A helical minibinder against a YdhG-like protein

The surface that the binder covers is a stretch of β-strand with helices and loops around it, where exposed aromatic and aliphatic side chains lie among many lysines. It belongs to a YdhG-like domain-containing protein from Alphaproteobacteria. Every structure and binding outcome described here comes from computation, and none from experiment.

Target sequence: MSDKTEYGNLADILAGKSDEHQQICNQLKTMILGIASDAQETVWVKQKIASYGVGPKKLTEHYVYIAPFKNHINLGFYRGALLDDSTGLLEGAGKQMRHMKLRHIDELDNAVIADLIVQAIKERTQALAIK

Starting binder, 94 residues: EEEEEEEEERLRREFRRAFERAFRRVRRRARRRAERAFENGPSPEERRRVERDLEEELGLLSDLLDEKADSAEPPDEESVEQVGELAEEVFDDD

Here is the predicted structure of the unmutated complex.
């Protein structure tokens, strides 16, 4: 087996995470694919990022990602600053990128998360159509 | 306890060094990409397009590095590795 894996599957970045954190990540993936069944998934194994987009270009064509950390899971939005976050769940000091930190499965407000994902998909689809 | 504090300080130093290397590598790749665009005398429009694409990608990389730094408190071996690997895989098509 190769020691160097550039891309993989969500399971590859969940190894060693708690059952609850794995459950959060799997639920997020299910929501993303349920909203956009044709989403293109790229999982950066060593960078621990599962990324979803309208096309294969990981930064410019992707809209949402899942990133597990030691004590929480980030659900991130590459252009999060452009999203309508009325409930104030998004964090981040970047120019465009925002995320929310999820520590327990009961923190997932499925309706709010789904709305943000829909907005992110629309933003990226529209931006790329104009480009 | 003292060993744990020394280990955490070591990891913070390694994280900072990895962060700096990632940033330098991104800038070098951006320079190489700009140089390739100029080799054949690109039009003003092509030059502006290359610069815009690089600025967008560099901005997104900077945001990812900032997020890794924000989310790696305290840093651990995995977080140091993640930052170091980010620069290797960051750019859309080179």
């Amino acid at each position: 087996m190769s020691d160097k894996t550039e891309y993989g599957n969500l399971a590859d970045i969940l190894a060693g995470k708690s059952d609850e954190h794995q459950q959060i990540c799997n639920q997020l993936k299910t929501m993303i694919l349920g909203i956009a069944s044709d989403a293109q998934e790229t999982v950066w194994v060593k960078q621990k990022i599962a990324s979803y987009g309208v096309g294969p270009k990981k930064l410019t064509e992707h809209y949402v990602y899942i990133a597990p950390f030691k004590n929480h899971i980030n659900l991130g939005f590459y252009r999060g600053a452009l999203l309508d976050d009325s409930t104030g769940l998004l964090e981040g000091a970047g120019k465009q990128m925002r995320h929310m930190k999820l520590r327990h499965i009961d923190e997932l407000d499925n309706a709010v998360i789904a709305d943000l994902i829909v907005q992110a998909i629309k933003e990226r689809t529209q931006a790329l159509a104009i480009k | 306890e003292e060993e744990e504090e020394e280990e955490e300080e070591r990891l913070r130093r390694e994280f900072r060094r990895a962060f700096e290397r990632a940033f330098r590598r991104v800038r070098r790749r951006a320079r190489r990409r700009a140089e390739r665009a100029f080799e054949n005398g690109p039009s003003p429009e092509e030059r502006r397009r290359v610069e815009r694409d690089l600025e967008e990608e560099l901005g997104l990389l900077s945001d990812l590095l900032d997020e890794k730094a924000d989310s790696a408190e305290p840093p651990d071996e995995e977080s140091v590795e993640q930052v170091g690997e980010l620069a290797e895989e960051v750019f859309d098509d080179d």

At the start, the binder's second helix lays L60 and L64 against the target's L59, I49 and M97. The binder's D63 hydrogen-bonds to the backbone of the target's K95 to M97 loop, and its third helix runs past the target's K46, Q47 and K48. Each round applies one or more mutations to the best design so far and is judged against it.

Round 1 makes E67F+S71A, and predicted affinity decreases sharply. The binder's E67 had hydrogen-bonded to the target's Y65 and N74, and its S71 also to N74. Neither new side chain can make such bonds, which may be why no reliable complex emerges, although the two effects cannot be separated.

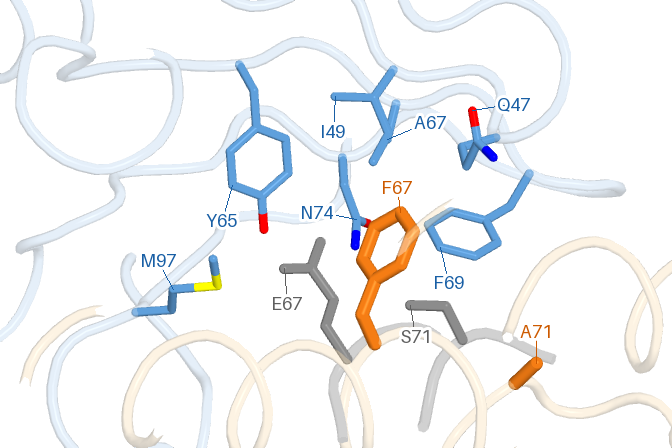
E67F+S71A near the target's Y65, F69 and N74, with old side chains in gray, new ones in orange and target residues in blue. These views use one predicted model apiece and draw its polar contacts as dashes; the text follows the consensus of the predictions, so the two can differ.

In round 2, S71T is predicted to be harmful. The binder's serine had rested on the target's F69 while bonding to N74, and with threonine the binder's placement becomes uncertain. The hydroxyl survives, so the added methyl group may crowd the site or disturb the loop. The starting design stays.

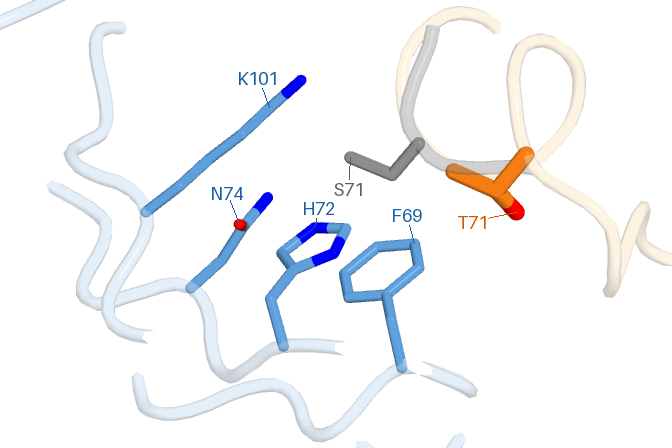
S71T beside the target's F69, H72, N74 and K101.

L64I, in round 3, is predicted to be harmless. The binder's leucine touches the target's I49 and M97, whereas isoleucine keeps only M97. This hydrophobic contact apparently tolerates a change of shape, but nothing is gained and leucine is retained.

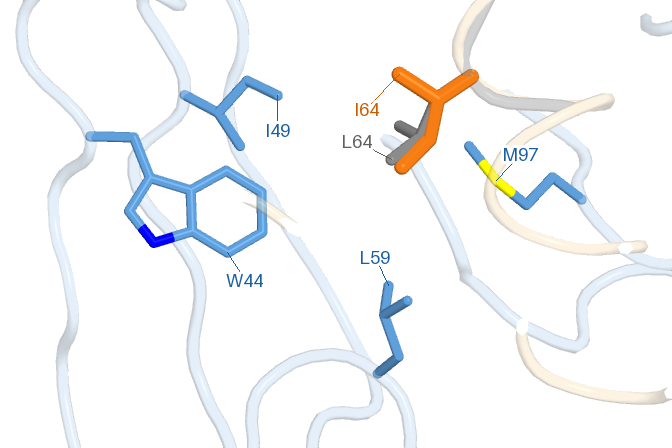
L64I with the target's W44, I49, L59 and M97.

With E57Q in round 4, predicted affinity increases. The glutamate in the binder's second helix only grazes the target's L59 and T60, while glutamine settles against L59. A neutral amide is plausibly easier than a charge to place beside leucine. The whole binder also shifts, bringing its E73 onto the target's F69 and K70 and breaking the salt bridge from its D70 to the target's K101, so the benefit may not be local. E57Q is carried forward.

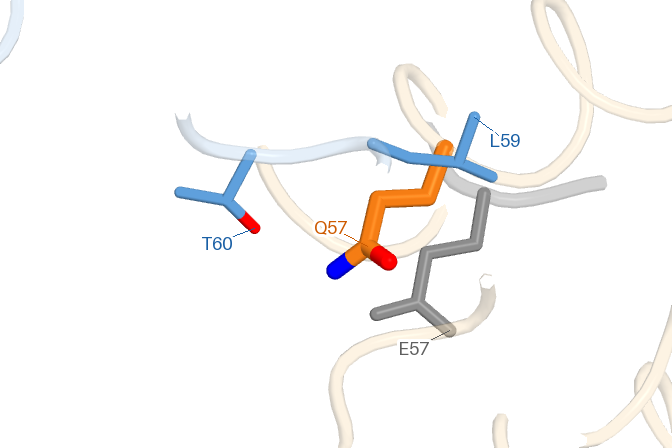
E57Q next to the target's L59 and T60.

Round 5 combines Q57I+D63W+V83Q and is predicted to be very harmful. No dependable binding mode is found. The binder's Q57 had lain on the target's L59, and its V83 had hardly reached Q47. The likeliest culprit is binder position 63, where a bulky indole replaces a small carboxylate bonded to the target's K95 to M97 backbone, but this is not tested alone.

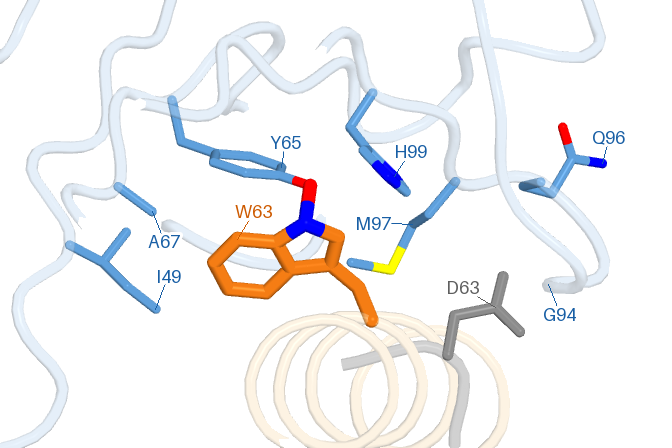
D63W among the target's G94, Q96, M97 and H99.

Predicted affinity decreases with F15A in round 6. F15, in the binder's first helix, only brushes the target's Q47, yet its removal costs distant contacts, from the binder's L60 to the target's Y78 and from its E73 to F69 and K70. The ring may support the helical bundle that presents those residues, and it is kept.

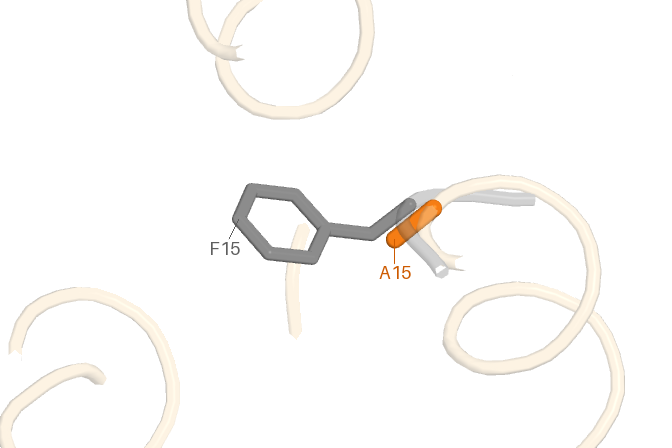
F15A, with the old binder laid onto the new pose and no target residue close enough to draw.

Round 7 brings S71D+Q82T, a pair predicted to be helpful. By now the binder's S71 merely rests on the target's F69. Aspartate keeps that contact and adds a hydrogen bond to the target's H72 and a salt bridge to K101. In the binder's third helix, T82 touches the target's K46 as glutamine did, and also bonds to Q47 through both side chain and backbone. Each short polar residue finds a complementary partner, so either could account for the gain. Both enter the best design so far.

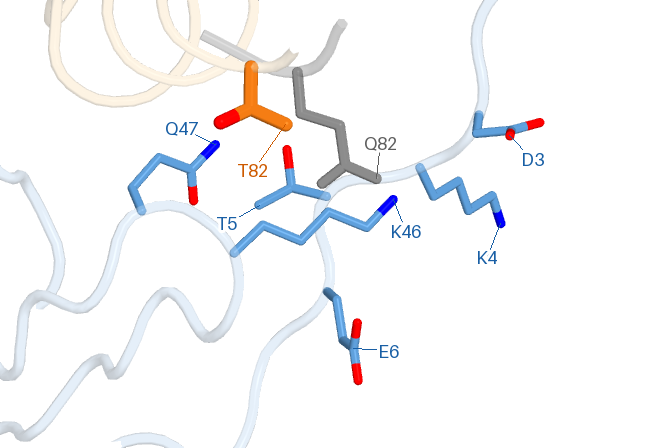
Q82T near the target's K46 and Q47.

In round 8, L60I+D76E+D94G leaves predicted affinity about the same. The binder's I60 meets the same target residues as leucine: L59, Y78, R79 and Q96. Its E76 touches the target's K48 without the former salt bridge, and its G94 trades a salt bridge with the target's K57 for a backbone bond to T60. These loop salt bridges look dispensable, unless new packing elsewhere offsets their loss. The set is not adopted.

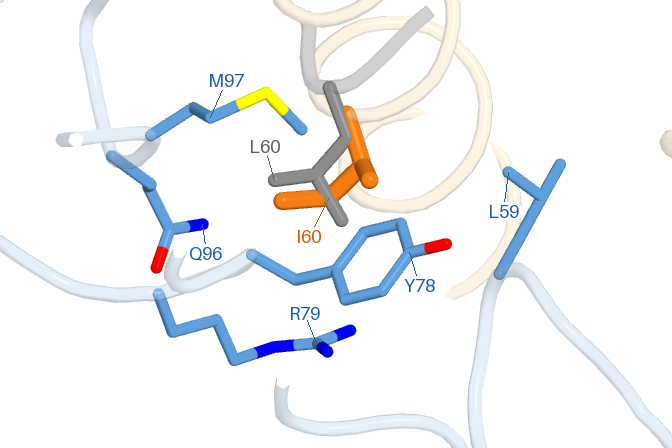
L60I against the target's L59, Y78, R79, Q96 and M97.

D63K+L64K follows in round 9, and predicted affinity decreases steeply. The complex can no longer be modelled with confidence. Lysine cannot accept hydrogen bonds from the target's loop backbone as the binder's D63 does, and a second lysine puts charge where the binder's L64 met the target's M97. Either change could be costly on a surface already rich in positive charge.

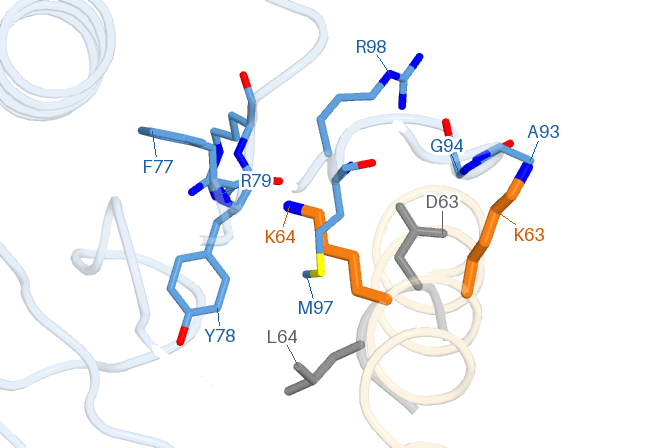
D63K+L64K laid onto the earlier design's pose, near the target's Y78, R79, G94 and M97.

Round 10 tests E78W+E85R, which is predicted to be harmful. The binder's E78 lies against the target's K46, while tryptophan finds no lasting partner. Its position 85 is marginal either way, with arginine just skimming the target's Q47. Removing two acids near the target's lysines may weaken electrostatic attraction, and both glutamates stay for now.

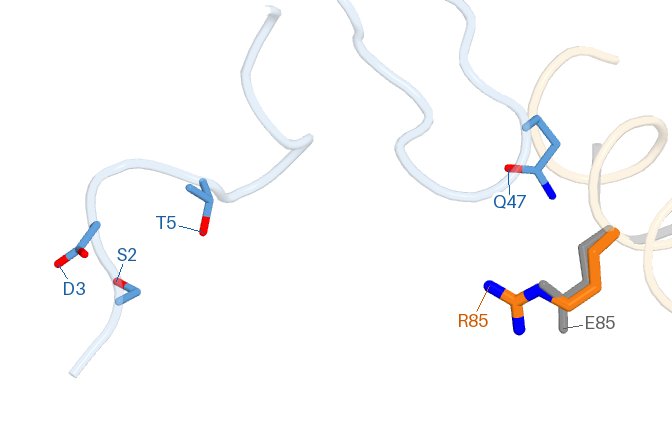
E85R near the target's D3, T5 and Q47.

Predicted affinity decreases greatly in round 11, with D92E. The aspartate, in the binder's tail, hydrogen-bonds to the target's backbone from K58 to T60 and to the T60 side chain. Glutamate holds no stable contact, and the neighboring backbone bond between the binder's V90 and the target's L59 also goes. Since the charge is unchanged, side-chain length appears to matter here.

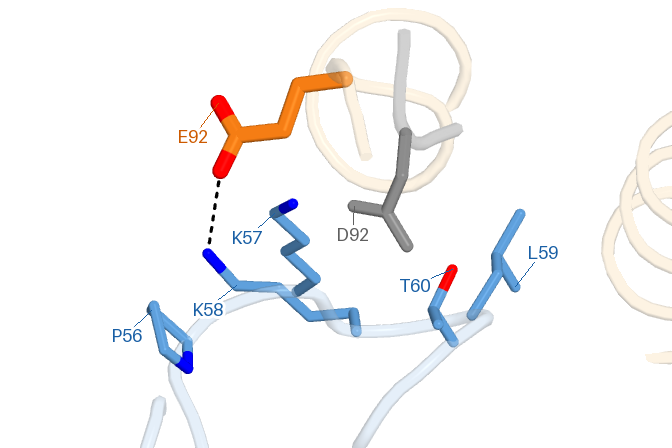
D92E beside the target's K57, K58, L59 and T60.

Round 12 makes E89G, with little change in predicted affinity. The binder's E89 bonds to the target's Y7, lies against W44 and forms a salt bridge with K58, and glycine gives up nearly all of this. The contacts do not explain the tolerance, though exposed polar pairs often gain little over being solvated by water. The glutamate is retained.

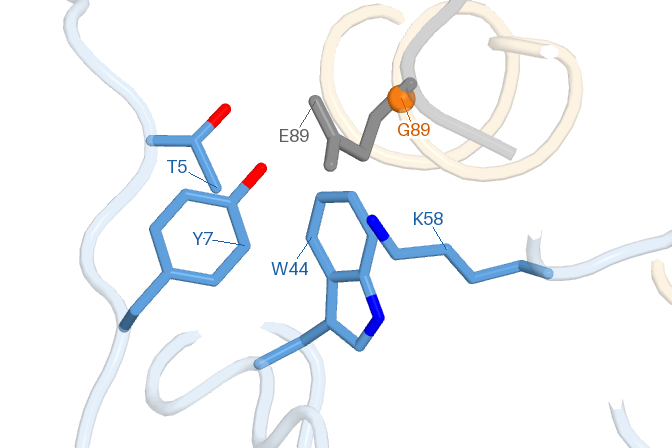
E89G with the target's T5, Y7, W44 and K58.

E78I, in round 13, is predicted to be strongly harmful. Isoleucine loses the contact that the binder's glutamate made with the target's K46, and the binder's V90 and D92 lose bonds to the target's backbone farther along. This single mutation shows that position 78 matters, perhaps because an acid there helps orient the third helix against the target's lysines.

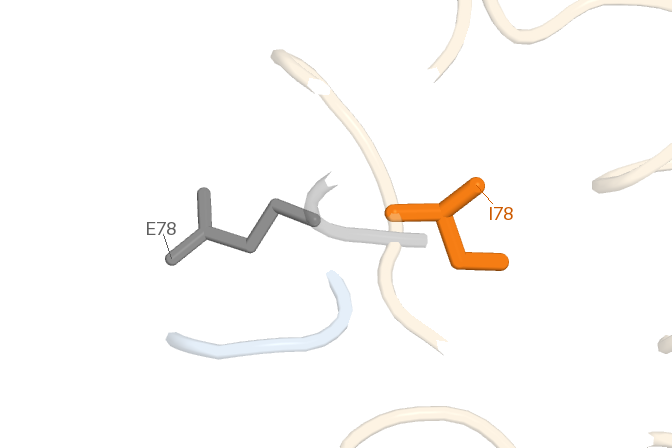
E78I, with the old binder laid onto the new pose and no target residue near enough to show.

With V26R+K68H+V90P in round 14, predicted affinity decreases drastically. No convincing pose remains. The binder's V26 had no regular contact with the target, its K68 bonded to the target's Q47 backbone, and its V90 sat on W44, K58 and L59. Proline lacks a backbone NH and can distort a helix, while arginine might upset the binder's own packing, so the cause is ambiguous.

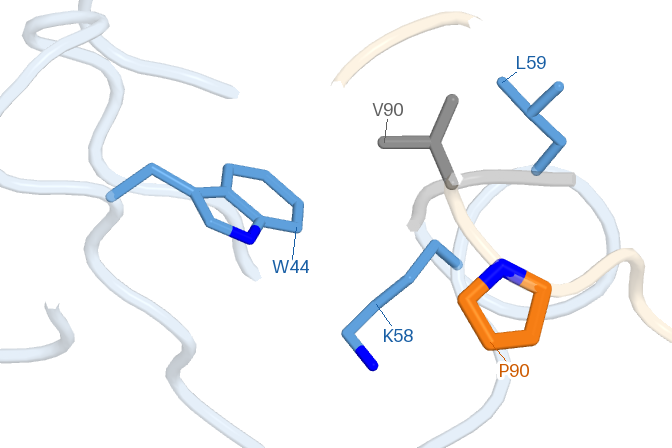
V90P laid onto the earlier design's pose, by the target's W44, K58 and L59.

Round 15, E56D+E78L+E85K, is predicted to be harmful. The binder's D56 preserves the salt bridge to the target's R79 and the hydrogen bond to Q96, but its L78 and K85 make no persistent contact. The loss of the target's K46 as a partner echoes the other hydrophobic replacements of the binder's E78, although the added lysine may contribute too.

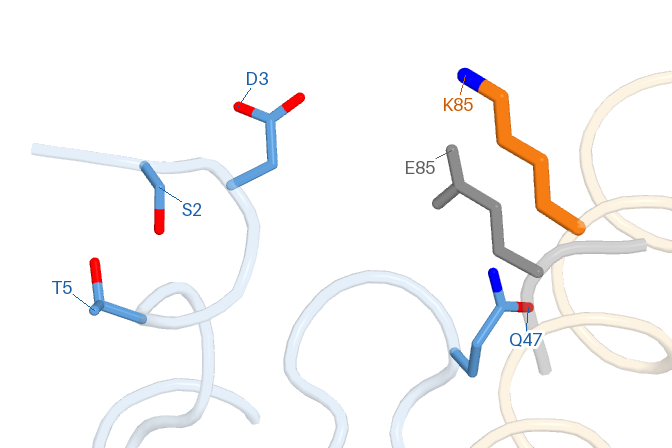
E85K near the target's D3, T5 and Q47.

In round 16, A72L+D92S makes predicted affinity decrease markedly. The binder's L72 gains only a glancing touch on the target's K101, while its S92 loses the aspartate's hold on K57 to T60. Read with D92E, this suggests that the site prefers a carboxylate with aspartate's reach, though a cost from the leucine cannot be excluded.

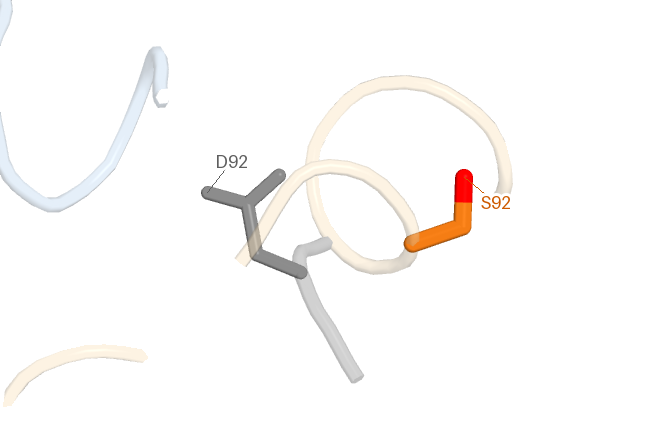
D92S, with the old binder laid onto the new pose and no target residue within drawing range.

V90E is predicted to be very harmful in round 17. The new binder glutamate still touches the target's W44, K58 and L59, and even adds a hydrogen bond to W44 and a salt bridge to K58, though the backbone bond to L59 is lost. The probable cost is stripping water from a charge in a niche that suits valine. Additional polar contacts do not guarantee a better prediction.

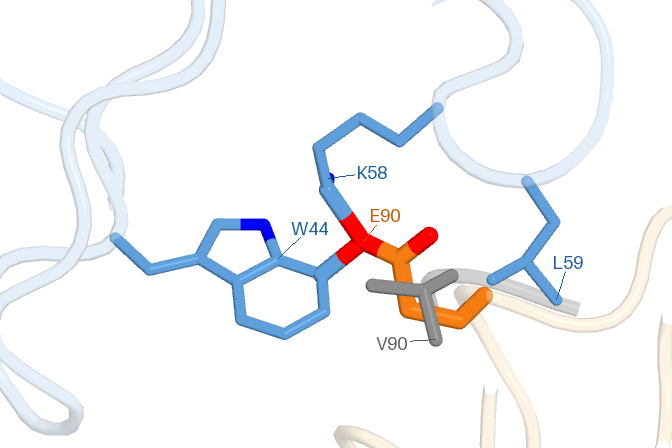
V90E among the target's W44, K58 and L59.

Round 18 introduces K68F+E85A+D93P, and predicted affinity increases. The binder's K68 had bonded to the target's Q47 backbone, whereas F68 spreads across the target's I49, Y65, A67 and F69, a nonpolar patch well matched to an aromatic ring. The binder's A85 touches the target's K4, and position 93 stays out of contact. The phenylalanine is the most plausible source of the gain, but it is not isolated. The binder's V90 and D92 give up bonds to the target's K58 and L59 backbone, so those bonds are not indispensable. All three mutations are carried forward.

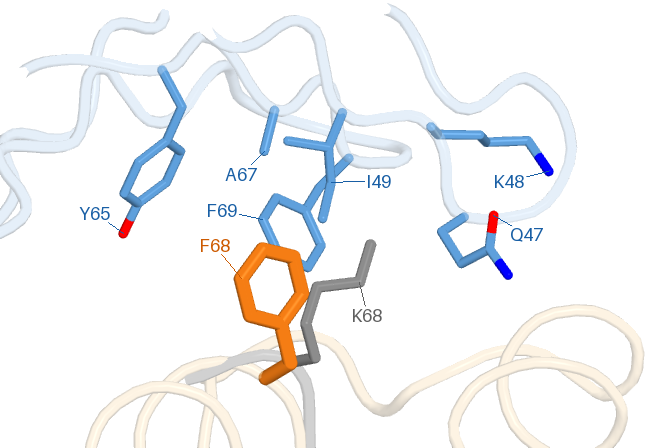
K68F over the target's I49, Y65, A67 and F69.

P75S+E89L, in round 19, is predicted to be severely harmful. The binder's E89 now bonds to the target's T5, Y7 and W44, while leucine only leans on W44 and Q47. The binder shifts, and its D53 and Q57 lose their bonds to the target's T60. Because glycine was tolerated at position 89 earlier, the lost glutamate may not be the whole explanation. Leucine's bulk could matter, as could loosening the binder's loop at P75, which itself makes no steady target contact.

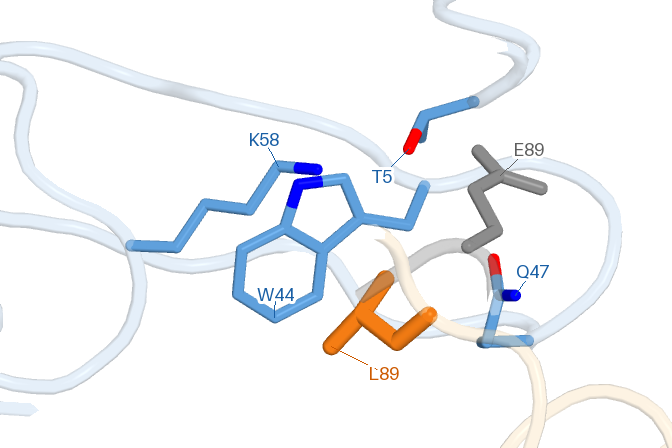
E89L, with the old binder laid onto the new pose, near the target's T5, W44, Q47 and K58.

The best design overall is that of round 18, carrying E57Q+K68F+S71D+Q82T+E85A+D93P. Its predicted affinity is far above that of the starting design, and its interface is modelled with confidence.

Final binder: EEEEEEEEERLRREFRRAFERAFRRVRRRARRRAERAFENGPSPEERRRVERDLEEQLGLLSDLLDEFADDAEPPDEESVETVGALAEEVFDPD

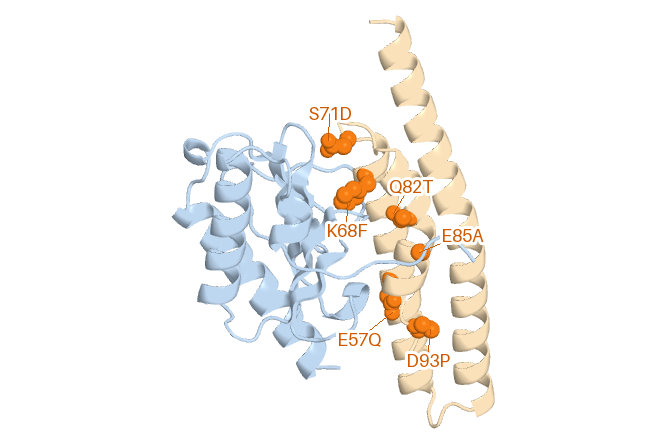
The final complex, with the target in pale blue, the binder in pale orange and side chains that differ from the start as orange spheres.

The predictions favor a binder that covers this target's nonpolar patches with nonpolar side chains. In the best design, the binder's F68 lies on the target's I49, Y65, A67 and F69, its L60 on L59, Y78 and M97, and its V90 on W44 and L59. Neutral glutamine is preferred to glutamate at binder position 57, also beside the target's L59.

Around these patches, the predictions favor acids and short polar residues that fit specific partners. The binder's D63 meets the target's K95 to M97 backbone, E67 meets Y65 and N74, D71 meets H72 and K101, and T82 meets Q47, although these positions are supported mainly by combined mutations. Single mutations support the binder's E78, near the target's K46 and K48, and its D92, near K57.

The changes to avoid, on these predictions, are a charge at binder position 90, a hydrophobic residue at 78, a longer acid at 92, threonine at 71 and removal of the ring at 15. Every variant that adds lysine or arginine to the binder also fares worse, though always alongside other mutations, which fits a target whose binding surface is already lined with lysines.